# Shaping a nanobody around an exposed arginine

An arginine projects from a helical surface, with glutamates and hydrophobic side chains nearby. It belongs to the target, an anaphase-promoting complex subunit 5 domain-containing protein from an unclassified member of the Cyanobacteriota, shown here as what may be a single domain. All structures and binding effects below come from computation, and none is an experimental finding.

Target sequence: MGKFQTANDCLQQSLSTARRIGYRKTEATALSYAALTHQFIGNQQIAIENLRECLVIATEIQDYNIEYLALDCLGCIYTSQGNYHLAIECIRQSLEVTRQNNLLQKEFYILGNLGATYVRIKDYDSATNTLKQML

Starting nanobody sequence: DVQLQESGGGLVQAGGSLRLSCAASGSIFSINEIGWWRQAPGKEREFVARIFGFISKELADSVKGRFTISIDSAENTLALQMNRLKPEDTAVYYCFASDSGDYWGQGTQVTVSS

Numbering runs sequentially along each chain, without an antibody numbering scheme. The arginine is target R52. The binder approaches it with F29 and N32 of the CDR1 loop and F54 of CDR2, while framework residues I71 and S73 meet target V56 and R24. Each design is built on the best so far, called the reference, and compared with it.

## The loops beside target R52

What happens with G53→P and F54→L in CDR2? Binder G53 only grazes target R52 and Y78, while F54 rests against R52.

Prediction: The effect is strongly negative, and no reliable binding pose emerges. Proline restricts a flexible backbone and leucine removes a flat ring suited to lying against arginine, so either could be responsible.

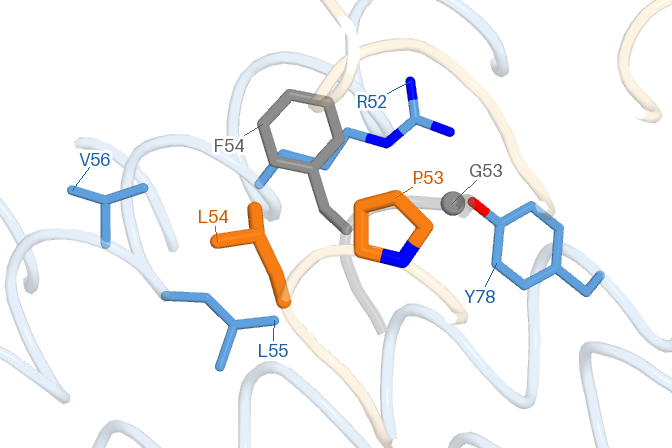
G53→P and F54→L near target R52, L55, V56 and Y78, with old side chains gray, new ones orange and target residues blue. Dashes in these pictures mark polar contacts in a single prediction; the discussion ignores those that don't recur across predictions.

How does CDR1 respond to F29→K and I31→E? Binder F29 lies against target E49, R52, E53 and V56, and its backbone hydrogen-bonds to R52. I31 just brushes R52.

Prediction: The pair is very harmful, leaving the binder's placement uncertain. Both new charges have potential partners nearby, but these may not make up for losing a broad aromatic surface.

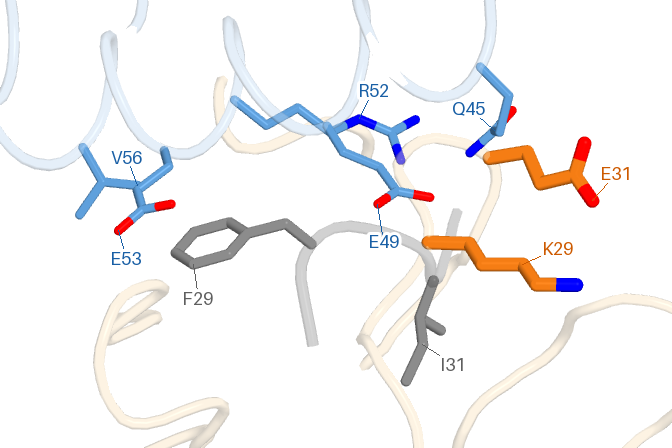
F29→K and I31→E, overlaid on the earlier pose, with target E49, R52, E53 and V56.

What about F29→R, S30→H and F54→Y? These binder substitutions replace both rings beside target R52, along with a serine that touches target E49.

Prediction: The effect is again strongly negative, with no dependable pose. Arginine may be a poor stand-in for the ring at 29, though the other substitutions could matter as much.

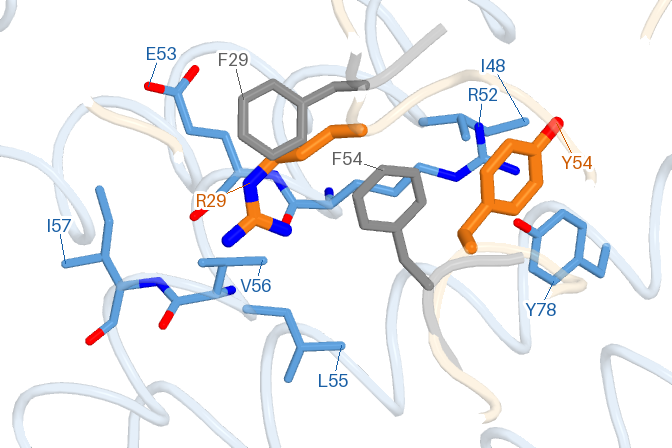
F29→R and F54→Y, overlaid on the earlier pose, with target R52, E53, L55, V56 and Y78.

What follows from F52→L and F54→R in CDR2? Binder F52 contacts target L86, and binder F54 contacts target R52.

Prediction: This design is predicted to be very harmful, and the model cannot settle on a complex. Putting an arginine beside the target's own could cause repulsion, although the smaller residue at binder position 52 may contribute.

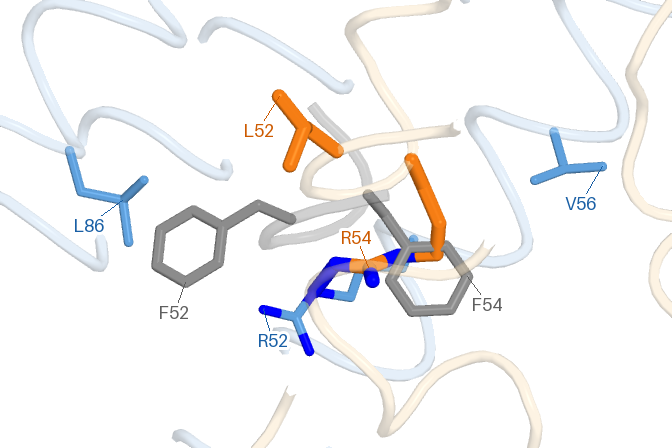
F52→L and F54→R with target R52, V56 and L86.

## Binder position 29 and the patch around target C90

How do F29→Y and I55→P compare with the reference? Binder F29 spans the target helix from E49 to V56. I55, in CDR2, sits against target E89 and C90 and makes a backbone hydrogen bond to Q93.

Prediction: Together they are harmless but bring no clear gain, so the reference stands. Y29 keeps the contacts of phenylalanine, and P55 keeps C90 and Q93 but lets go of E89. The backbones of binder G53 and S73 gain hydrogen bonds to target Y78 and E60 respectively, while binder D72 comes close to the like-charged E60. These gains and costs may cancel.

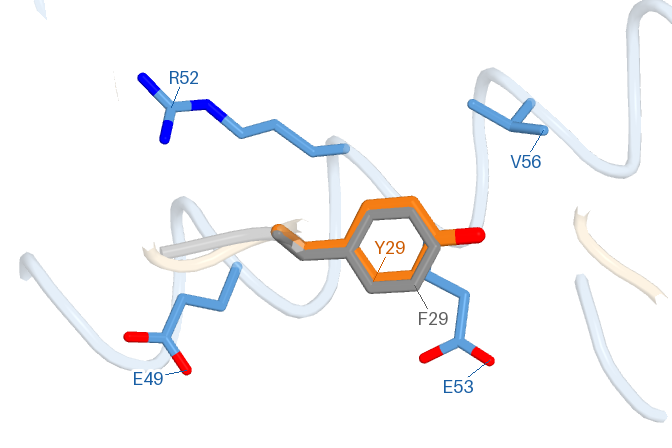
F29→Y with target E49, R52, E53 and V56.

What if F29→Y is paired with I55→T? Again the binder's ring beside target R52 changes, along with the isoleucine against target E89 and C90.

Prediction: The effect is large and negative, and no trustworthy pose is found. Only position 55 differs from the previous design, which implicates threonine. Its hydroxyl may sit poorly in a patch that accepts nonpolar isoleucine and proline.

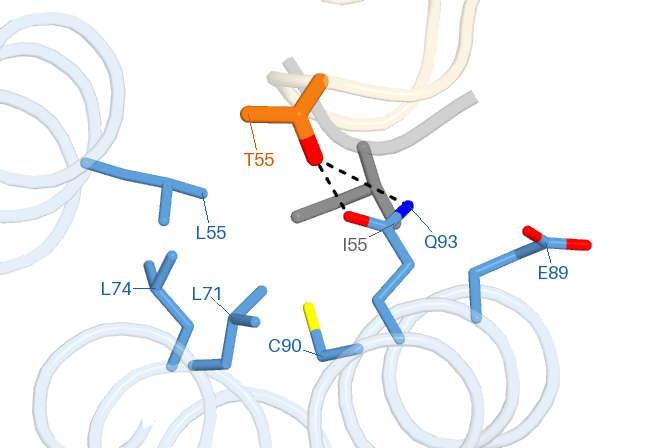
I55→T with target L55, L71, E89, C90 and Q93.

How does the binder fare with F29→S and S56→R? F29 covers target E49, R52, E53 and V56, whereas S56 in CDR2 only skims target E89 and Q93.

Prediction: The combination is very harmful and yields no convincing complex. Serine is probably too small to cover the helix as a ring does, but the added arginine cannot be ruled out.

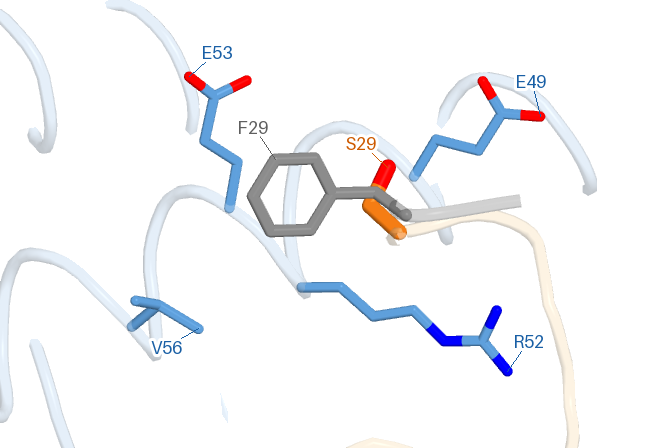
F29→S, overlaid on the earlier pose, with target E49, R52, E53 and V56.

## CDR1 and the helix carrying target R52

What do I31→L and N32→D do in CDR1? Binder I31 makes glancing contact with target R52, and N32 hydrogen-bonds to it.

Prediction: The effect is positive, and this design becomes the reference. L31 remains marginal, while D32 forms a salt bridge with R52. Aspartate adds a complementary charge in nearly the shape of asparagine, making it the likelier source of the gain, though neither substitution is tried alone.

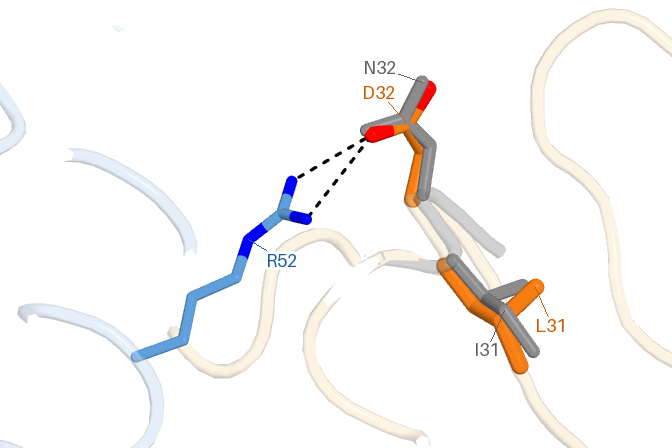
I31→L and N32→D with target R52.

With L31 and D32 in place, what comes of F29→Y and S56→K? Binder F29 lies along target E49, R52, E53 and V56, and S56 has only slight contact with target E89 and Q93.

Prediction: The pair is helpful, and both substitutions enter the reference. Y29 keeps its contacts except V56, K56 has no steady partner, and binder S73 gains a hydrogen bond to target E60. Lysine might suit the acidic surroundings from a distance, but the contacts do not clearly explain the gain.

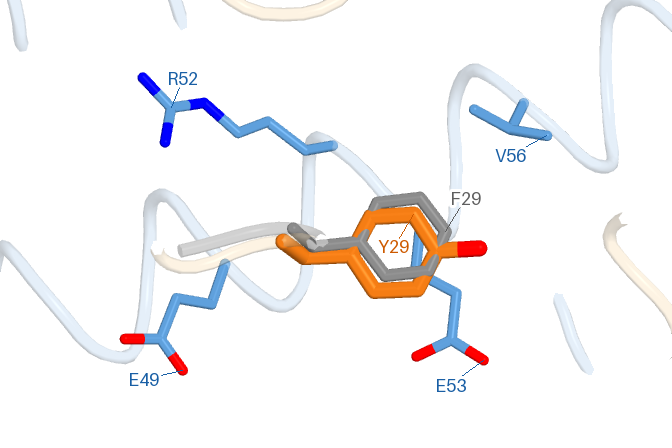
F29→Y with target E49, R52, E53 and V56.

What is the effect of Y29→L, D32→Y and F54→Y? All three binder residues engage target R52: Y29 and F54 lie against it, and D32 pairs with its charge.

Prediction: It is strongly negative, and the pose becomes unreliable. The design gives up a ring and the salt bridge while adding a hydroxyl at 54, so no single cause can be picked out.

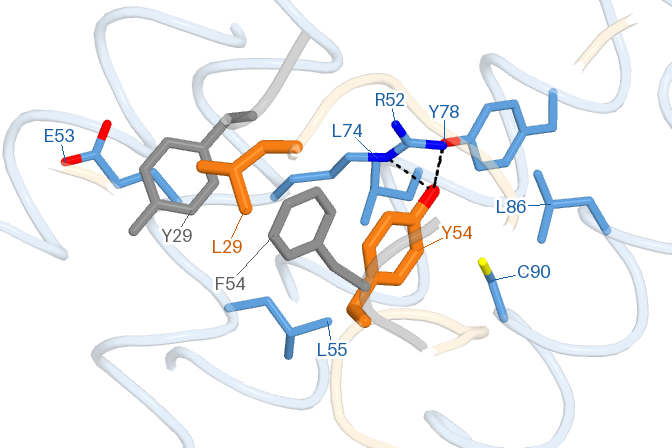
Y29→L and F54→Y with target R52, E53, L55, Y78 and L86.

What if the binder's rings trade identities, with Y29→F and F54→Y? Y29 touches target E49, R52 and E53, and F54 touches R52.

Prediction: The exchange is very harmful, although a pose persists. F29 regains target V56, Y54 still meets R52, and the backbone of binder L31 gains a hydrogen bond to R52. However, binder I55 loses its bond to target Q93, and S73 its bond to target E60. Since F29 works in earlier references, Y54 is the main suspect; its hydroxyl may shift how CDR2 sits.

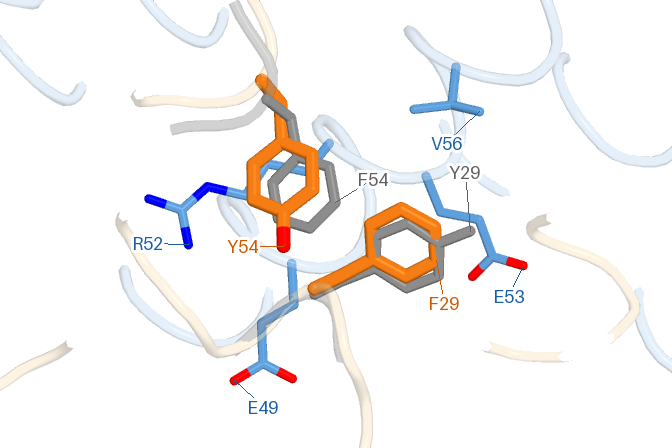
Y29→F and F54→Y with target E49, R52, E53 and V56.

How do S27→G and S30→L play out in CDR1? Binder S27 lightly touches target E49, and S30 sits against it.

Prediction: The effect is negative. G27 has no lasting contact, and L30 still meets E49 without finding another partner. Leucine may suit this charged spot less well than serine, or glycine may loosen the loop.

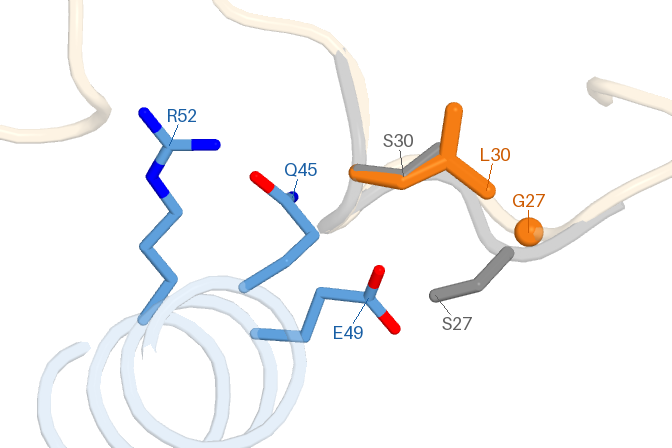
S27→G and S30→L with target Q45, E49 and R52.

What about D32→Y with F54→T? Binder D32 forms the salt bridge to target R52, and F54 rests on the same arginine.

Prediction: These substitutions are very harmful, with no well-defined complex. Removing both the complementary charge and a ring probably leaves R52 poorly held.

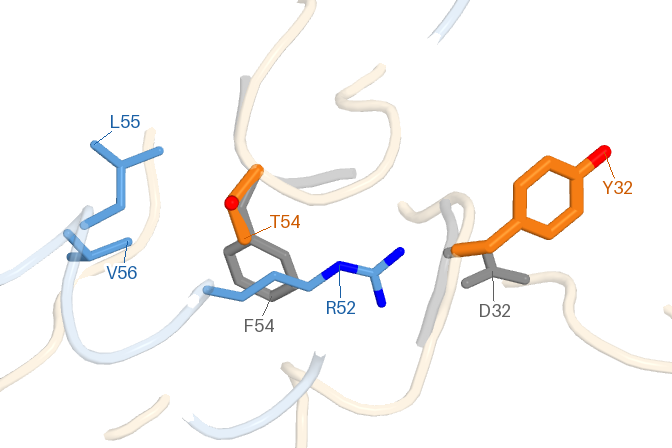
D32→Y and F54→T with target R52, L55 and V56.

## CDR2 and the surface around target L86

What results from L31→S, G53→R and I55→F? Binder L31 and G53 only graze target R52. I55 contacts target E89 and C90, with its backbone bonded to Q93.

Prediction: The effect is negative. S31 stays marginal, while R53 reaches target L86 and forms a salt bridge with E89. F55 lies against target L55, L71 and Q93 in place of the isoleucine's contacts. Meanwhile binder S30 loses target E49, and D32 loses its salt bridge to R52. The bulkier CDR2 may gain its contacts by pulling CDR1 out of position.

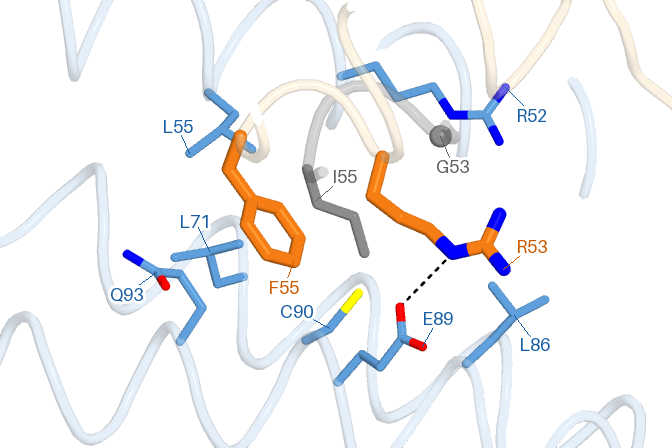
G53→R and I55→F with target R52, L55, L71, L86, E89 and Q93.

What happens with F52→E, G53→F and D99→N? In the current reference, binder F52 and the CDR3 residue D99 have no steady target contact, and G53 just brushes target R52.

Prediction: The design is predicted to be helpful and becomes the reference. F53 settles against target L86, while E52 and N99 make no steady contact. Binder F54 now also reaches target V56, and S73 adds a backbone hydrogen bond to target E60. Covering the hydrophobic L86 with a ring is a plausible reason, though the three substitutions are not separated.

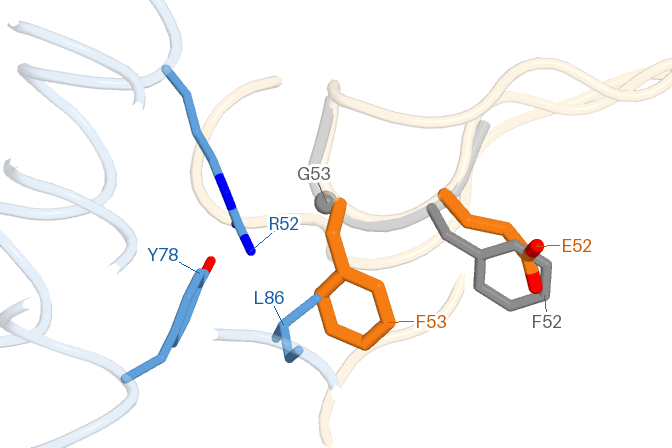
F52→E and G53→F with target R52, Y78 and L86.

## The assembled interface

That last design is the best overall. It carries F29→Y, I31→L, N32→D, F52→E, G53→F, S56→K and D99→N. Its predicted binding is far better than that of the starting nanobody, and its interface is modelled with confidence.

Final nanobody sequence: DVQLQESGGGLVQAGGSLRLSCAASGSIYSLDEIGWWRQAPGKEREFVARIEFFIKKELADSVKGRFTISIDSAENTLALQMNRLKPEDTAVYYCFASNSGDYWGQGTQVTVSS

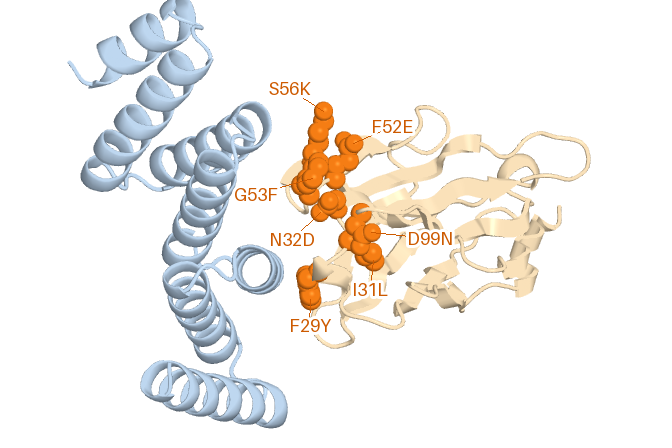
The final complex, with the target pale blue, the binder pale orange and side chains that differ from the start as orange spheres.

## What this target wants from a binder

The predictions favor surrounding target R52 with rings and a negative charge: tyrosine or phenylalanine at binder position 29, aspartate at 32 and phenylalanine at 54. Nearby, they favor a small polar serine at 30 against target E49 and a ring at 53 on target L86. Position 55 suits a compact nonpolar residue against target C90, with its backbone bonded to Q93. The framework contributes too, with binder I71 on target V56 and S73 hydrogen-bonded to target R24 and E60.

The predictions disfavor designs with a nonaromatic residue at 29, tyrosine at 32, threonine at 55 or any tested replacement of F54, even tyrosine. Most of these substitutions come in combinations, so their individual costs are uncertain. New contacts elsewhere also appear to be a poor trade when they cost the salt bridge to target R52.